The binder covers a stretch of a siderophore-interacting protein from Actinomycetes that runs from a serine-bearing turn, across exposed strands, to a tryptophan-rich helix. All structures and binding outcomes here are computed predictions, not measurements.

Target sequence: MSELPRLMPTDPEMFRATVLSSTRVSASFQRVTLDGPGLDGFAWQGHDHWFRFFVPATPGAALVLPEVEGRSWWQAYLAIDEARRPHCSNYTVADLRRAGGRDTATEIDVDVVLHADETGQLAGRVARWAVAATPGTPVALLDQGPMFDPPADTRRVH

Starting binder, 64 residues: MITFKRLSPNVEEYSVPIPDGRIKLVIYNDDDDDDDYYWLVIKYYWYDPDPGLVEVQKVLRVRR

Predicted structure:
């Protein structure tokens, strides 16, 4: 175990959202933008703020999520029938936007790297999902908060 | 020890050990991208009791 403390959430919260858009921003990167009222409580706490990203395994599938009890989610996830189990991978918040005023829509960007496997096919289940994702697709974020105190030099993100 | 790999002409990887895991820094200079920017992917690796090995990716768009 590291002597430098990695922050550990005590009661990570599951946030339900929908795909607003999915856009290829360059050869190696897809940007998925999420919205929905379920994100109104999401509190962005810095540039290493990460979450577990749950996406439907097949187009049009309902999103079946594990029950989360304290920090425990993994056994509930494995208990979901394989045919209905979502894909899950970890990402950080690339951007969070809230329009001014009171009842503002929250948008979250997730930037997904795209790379080929040894056969030349797009690697990774969430990456393959991202390229094909359509507006209205249900997703969820199991919030994990920030990982560490950020180094000063990494704050120059555009 | 920090190690370096060139994954392709446009992609470079630096691997940095930390006490309980590893950080990889991967630089992407996509040909179809704006010349003023590059992408930095920071991959954090550590072990958790559940689910075991954890990988977290942070993607940054960096101005040159």
């Amino acid at each position: 175990m590291s002597e430098l403390p990695r922050l550990m959430p005590t009661d990570p919260e599951m946030f339900r959202a929908t795909v607003l858009s999915s856009t290829r921003v360059s050869a190696s990167f897809q940007r998925v933008t999420l919205d929905g009222p379920g994100l109104d409580g999401f509190a962005w706490q810095g540039h290493d703020h990460w979450f577990r990203f749950f996406v439907p395994a097949t187009p049009g599938a309902a999103l079946v999520l594990p029950e989360v009890e304290g920090r425990s989610w993994w056994q509930a996830y494995l208990a979901i029938d394989e045919a209905r189990r979502p894909h899950c991978s970890n990402y950080t918040v690339a951007d969070l936007r809230r329009a001014g005023g009171r009842d503002t829509a929250t948008e979250i960007d997730v930037d997904v790297v795209l790379h080929a496997d040894e056969t030349g096919q797009l690697a990774g289940r969430v990456a393959r999902w991202a390229v094909a994702a359509t507006p209205g697709t249900p997703v969820a974020l199991l919030d994990q908060g920030p990982m560490f105190d950020p180094p000063a030099d990494t704050r120059r993100v555009h | 020890m920090i190690t370096f790999k060139r994954l392709s002409p446009n992609v470079e990887e630096y691997s940095v050990p930390i006490p309980d895991g590893r950080i990889k820094l991967v630089i992407y200079n996509d040909d179809d991208d704006d010349d003023d920017y590059y992408w930095l992917v920071i991959k954090y690796y550590w072990y958790d009791p559940d689910p075991g090995l954890v990988e977290v990716q942070k993607v940054l768009r960096v101005r040159r």

At the start, binder D30 and D32 meet the turn at target S26, A27 and S28, while binder Y28, W39, V41 and V59 gather around target F29. The binder's fifth strand follows target N90 and T92, and its P51 reaches target W73 and W74. This design is the first running best.

Trial 1. The predicted outcome for E55L, written E55->L, is a loss against the running best. This fifth-strand position keeps its backbone hydrogen bond to target N90, but binder V54 leaves target W50 and binder Q57 loses its backbone pairing with target T92. Leucine may subtly shift the strand.

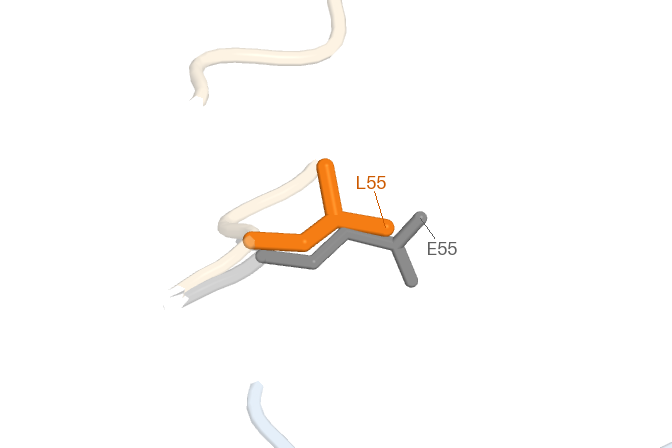
E55->L, with the old side chain gray and the new one orange; target residues, blue in close-ups, are too distant to appear here. In every panel, a dashed line is a polar contact in that particular model; the text counts only contacts that most of the models share.

Trial 2. The complex bearing D33->N + E55->N + R61->M is predicted to be far looser. The changed positions behave as before: loop residue 33 grazes target S26, 55 bonds to target N90 through its backbone, and 61 has no steady partner. Contacts with target V113 and W50 thin out elsewhere, which hardly explains so large a loss.

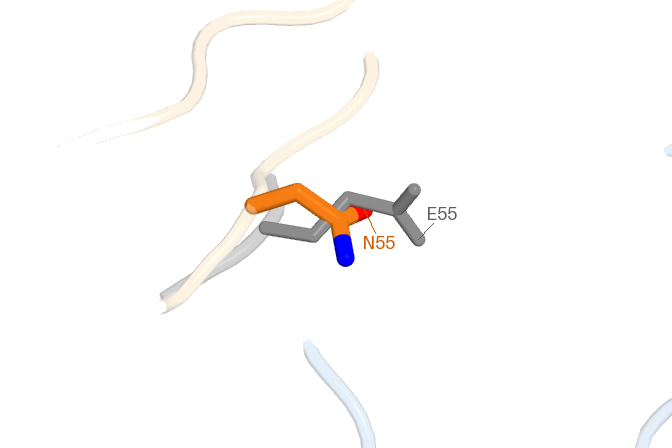
E55->N, with no target residue near enough to draw.

Trial 3. Flagging R63->Q: predicted binding is probably indistinguishable from the running best. Near the binder's C-terminus, neither side chain engages the target steadily, so this positive charge appears dispensable.

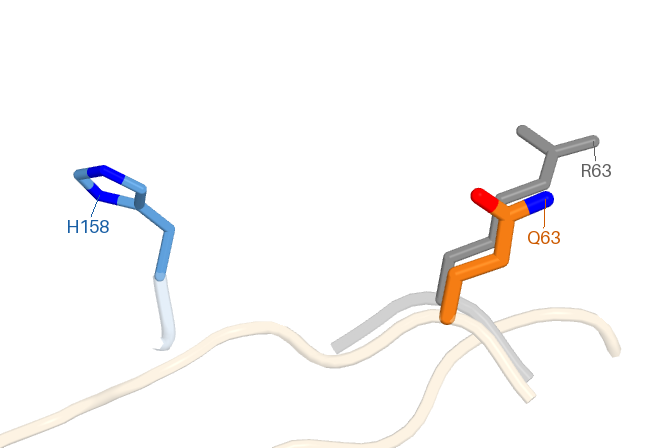
R63->Q, shown with target H158.

Trial 4. Variant W39->Q is modelled as a severely compromised binder. On the fourth strand, glutamine preserves the hydrogen bond to target S26 and contact with F29, but no longer covers V25. Binder D30 also loses part of its hold on the turn. The broad indole surface probably supplies something a polar group cannot.

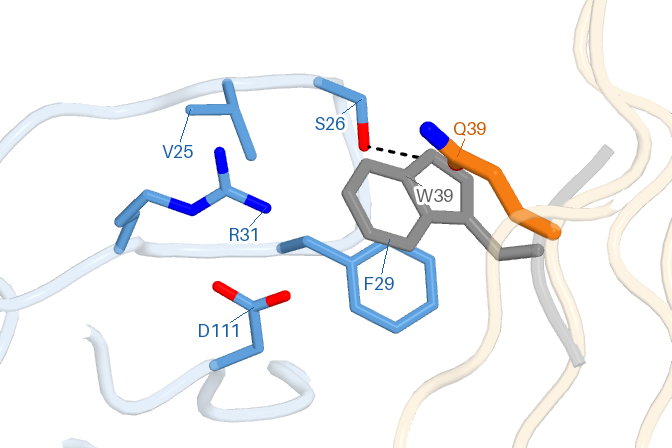
W39->Q among target V25, S26, F29, R31 and D111.

Trial 5. For P51->V, the computed outcome is a wash. Valine retains contact with target W74 and gives up W73, suggesting that proline is replaceable at the start of the fifth strand.

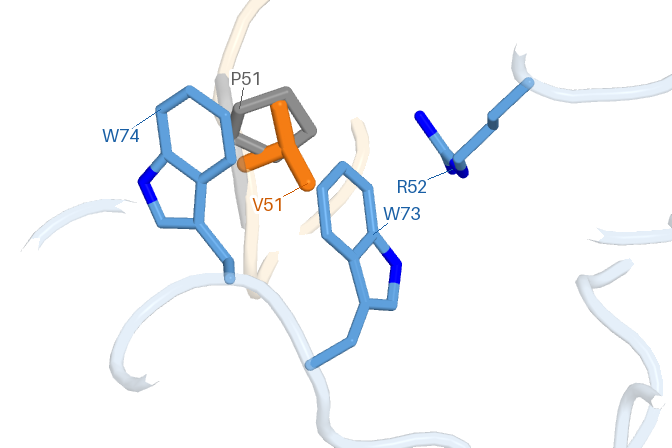
P51->V beside target R52, W73 and W74.

Trial 6. With D32->N + D48->I + P51->V, the modelled complex is likely looser. Binder N32 lets go of target A27, binder I48 finds target L7, and V51 now has no steady contact. Since P51->V alone is neutral, the other changes or their combination with it probably carry the cost.

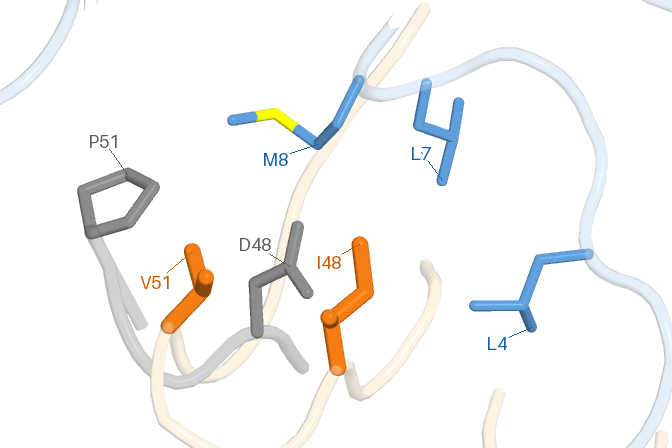
P51->V and D48->I with target L4, L7 and M8, the old binder overlaid on the new pose.

Trial 7. Flagging P19->A + E55->M + V59->L: predicted to bind far more loosely. No reliable bound arrangement emerges, so new contacts cannot be read. Binder V59 normally fits against target F29 and D111, where leucine might be too bulky, but no change is isolated.

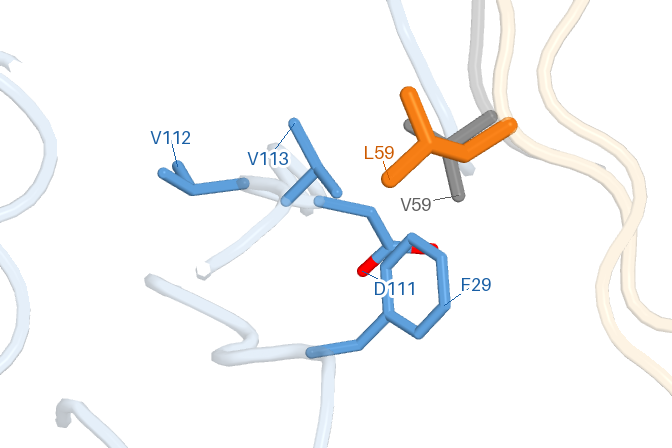
V59->L near target F29, D111, V112 and V113.

Trial 8. Variant Y37->F + V41->S + V54->L is computed to be a much weaker binder. Binder position 41 loses target F29 and V113, position 54 loses target W50, and position 37 remains without a steady partner. Small, polar serine plausibly suits that hydrophobic patch poorly, though its share of the loss is unknown.

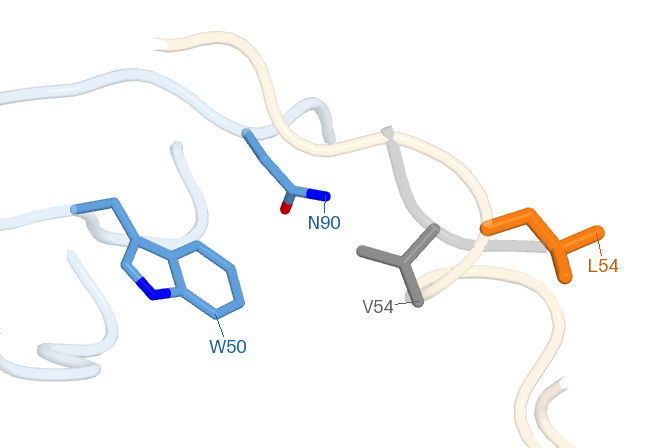
V54->L with target W50 and N90.

Trial 9. The predicted result of D30->K + P51->K + R61->M is a large loss, and the binder cannot be placed with confidence. Lysine cannot accept hydrogen bonds from the target's turn as aspartate can, and at binder position 51 it could approach the like charge of target R52. Either might contribute.

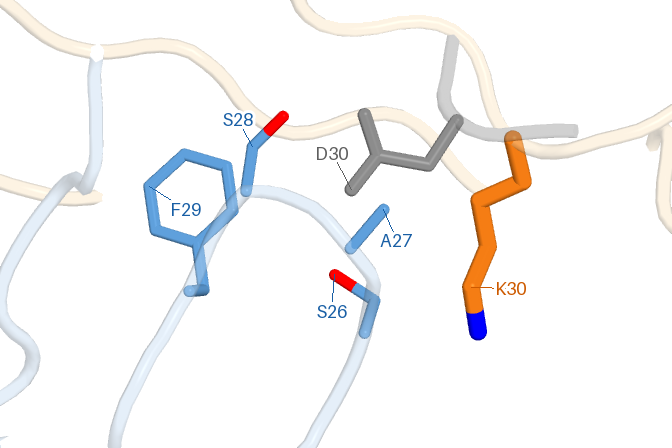
D30->K, overlaid on the earlier design's pose, with target S26, A27, S28 and F29.

Trial 10. The complex bearing V56->Y is expected to be looser. Tyrosine keeps target W50 and M147 and trades target N90 for D48 and T92, while neighboring binder Q57 loses its backbone pairing with T92. The larger ring may wedge the fifth strand outward.

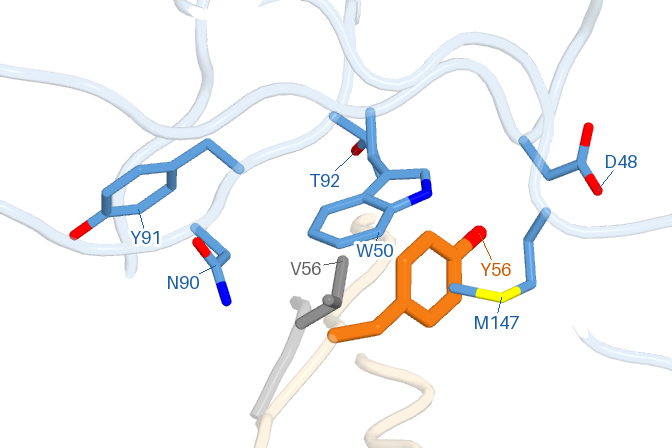
V56->Y among target D48, W50, N90, T92 and M147.

Trial 11. Flagging D50->E + P51->Y + K58->V: predicted tighter than the running best. Binder E50 exchanges contact with target W74 for a hydrogen bond to S72. Binder Y51 rests against target W73 and W74 and also reaches M8, a setting well suited to an aromatic ring. At binder position 58, contacts with target H47 and T92 give way to target D48. Credit cannot be divided, and all three changes carry forward.

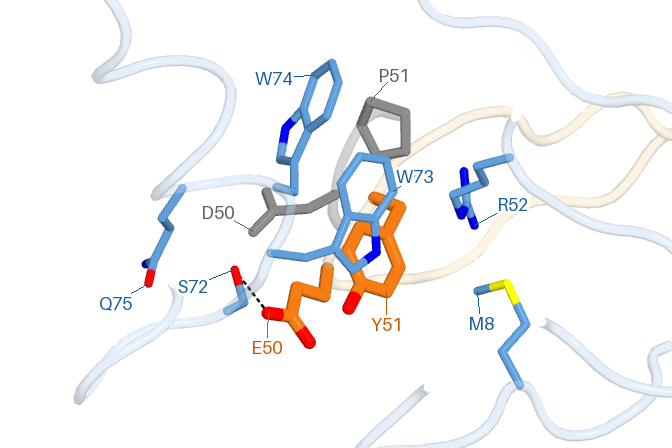
P51->Y and D50->E with target M8, R52, S72, W73 and W74.

Trial 12. Variant E50->H is modelled as an improved binder. The loop residue leaves target S72 to lie against target R71 and hydrogen-bond to its backbone, while binder Y51 gains a hydrogen bond to target W73. The imidazole appears to seat this end of the binder better against the helix. H50 joins the running best.

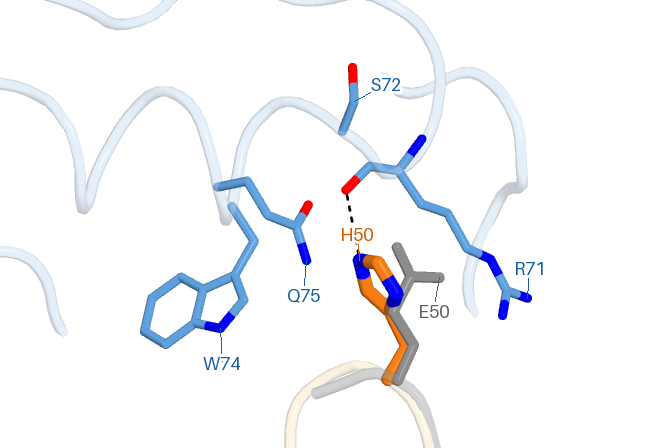
E50->H beside target R71, S72, W74 and Q75.

Trial 13. For Y51->D, the computed outcome is a large loss. Tyrosine touches target M8, R52, R71, W73 and W74 and hydrogen-bonds to W73. Aspartate replaces all this with a salt bridge to R52, apparently poor compensation for the missing ring.

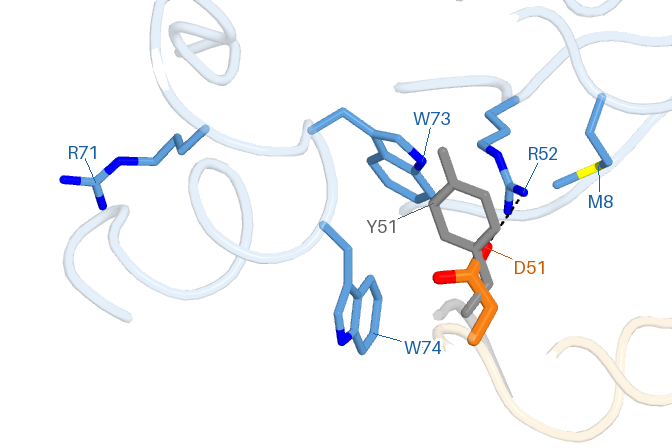
Y51->D among target M8, R52, R71, W73 and W74.

Trial 14. With D33->F + H50->E + Q57->F, the predicted complex is looser. Binder F33 reaches target S26 and binder F57 reaches target V113, but E50 returns to target S72, and both it and Y51 are parted from target R71. Undoing the histidine change is a plausible cause, which the added rings fail to offset.

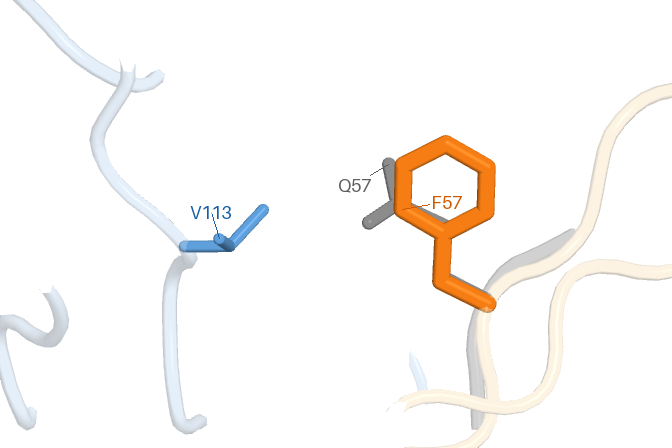
Q57->F next to target V113.

Trial 15. Flagging Y44->F + Y51->F + L60->Y: expected to be looser than the running best. Binder position 44 still meets target M147 and F148, and position 60 still meets target H47. Binder F51 keeps most ring contacts but loses target R52 and the hydrogen bond to target W73. That points to the hydroxyl without isolating it.

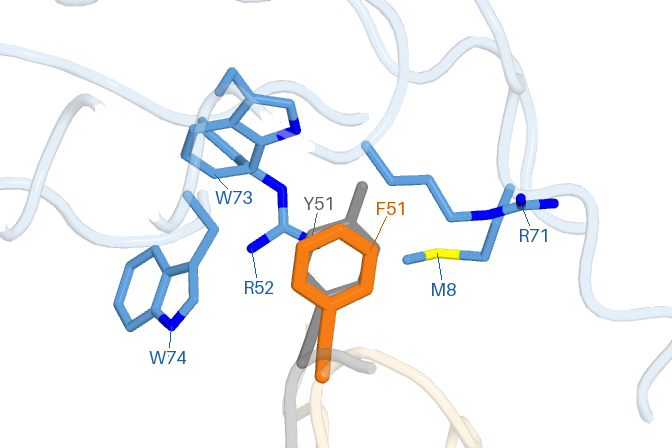
Y51->F with target M8, R52, R71, W73 and W74.

Trial 16. Variant Q57->M is predicted to bind about as well as the running best. The backbone hydrogen bond to target T92 persists, and methionine adds contact with target V113 to no evident benefit. Q57 stays.

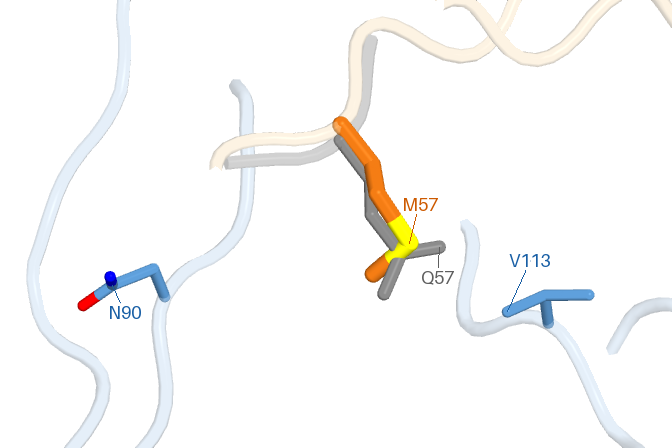
Q57->M near target N90 and V113.

Trial 17. The modelled outcome for P19->S + Y51->K + V56->T is a large loss. Binder T56 adds a hydrogen bond to target N90, and S19 has no steady partner. Binder K51 leans only on target W74 and puts positive charge beside target R52. Repulsion and the lost ring are likely contributors, though the other changes may share the cost.

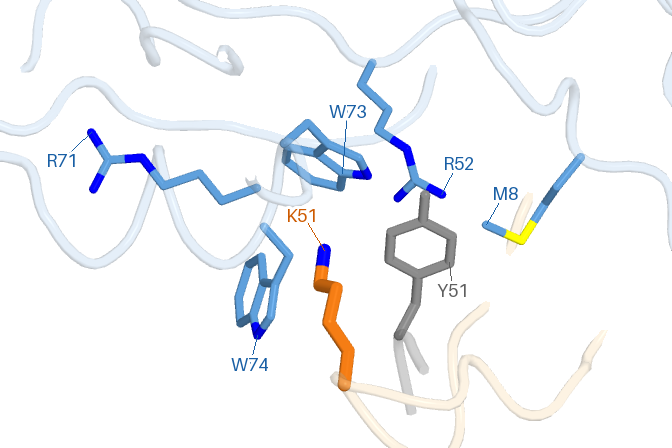
Y51->K among target M8, R52, R71, W73 and W74.

Trial 18. The complex bearing D30->N is predicted to be tighter. Asparagine itself makes no steady contact. Instead, binder D31 takes over at the turn, hydrogen-bonding to target S26 and pairing backbone to backbone with A27, while binder D32 releases A27 and W39 loses its hydrogen bond to S26. The gain seems to come from a shifted loop that still offers the turn an aspartate. N30 carries forward.

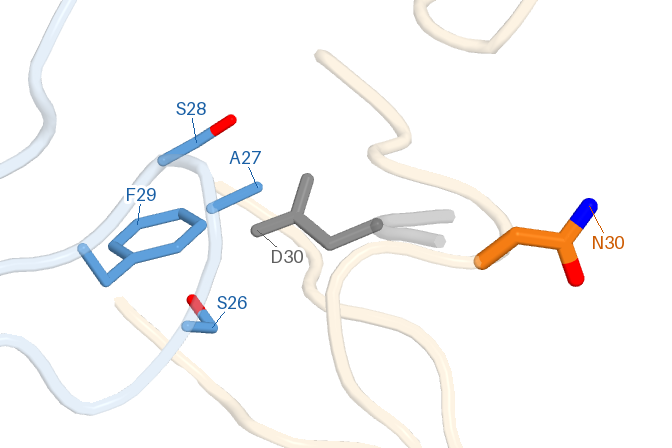
D30->N with target S26, A27, S28 and F29.

The overall best design carries D30->N + D50->H + P51->Y + K58->V. It is predicted to bind far better than the start, with a confidently modelled interface.

Final sequence: MITFKRLSPNVEEYSVPIPDGRIKLVIYNNDDDDDDYYWLVIKYYWYDPHYGLVEVQVVLRVRR

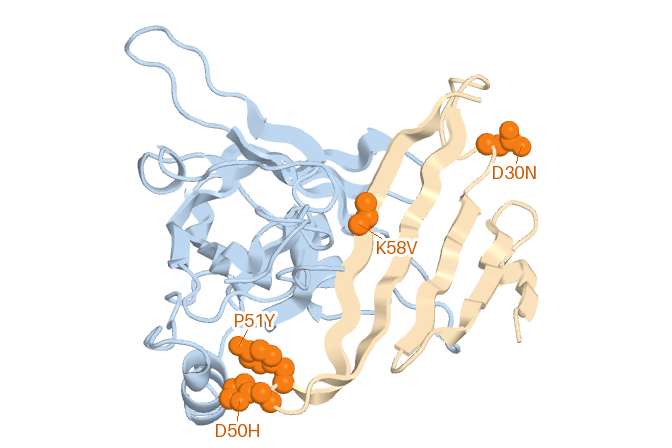
The final complex, with the target pale blue, the binder pale orange and side chains that differ from the start as orange spheres.

The predictions favor a binder anchored at both ends of this surface. At the helix, they favor tyrosine at binder position 51, with its ring against target M8, W73 and W74 and a hydrogen bond to W73, alongside histidine at 50 against target R71. At the turn, they favor a loop aspartate, best presented from binder position 31, and tryptophan at 39 over target V25 and F29.

Between these anchors, the favored design keeps compact valines at binder positions 41, 54, 56 and 59, although only 56 is tested alone. It also retains binder E55 and backbone hydrogen bonds to target N90 and T92. The predictions disfavor charge at binder position 51, glutamine at 39, leucine at 55 and a bulky ring at 56, even where such a change creates new contacts.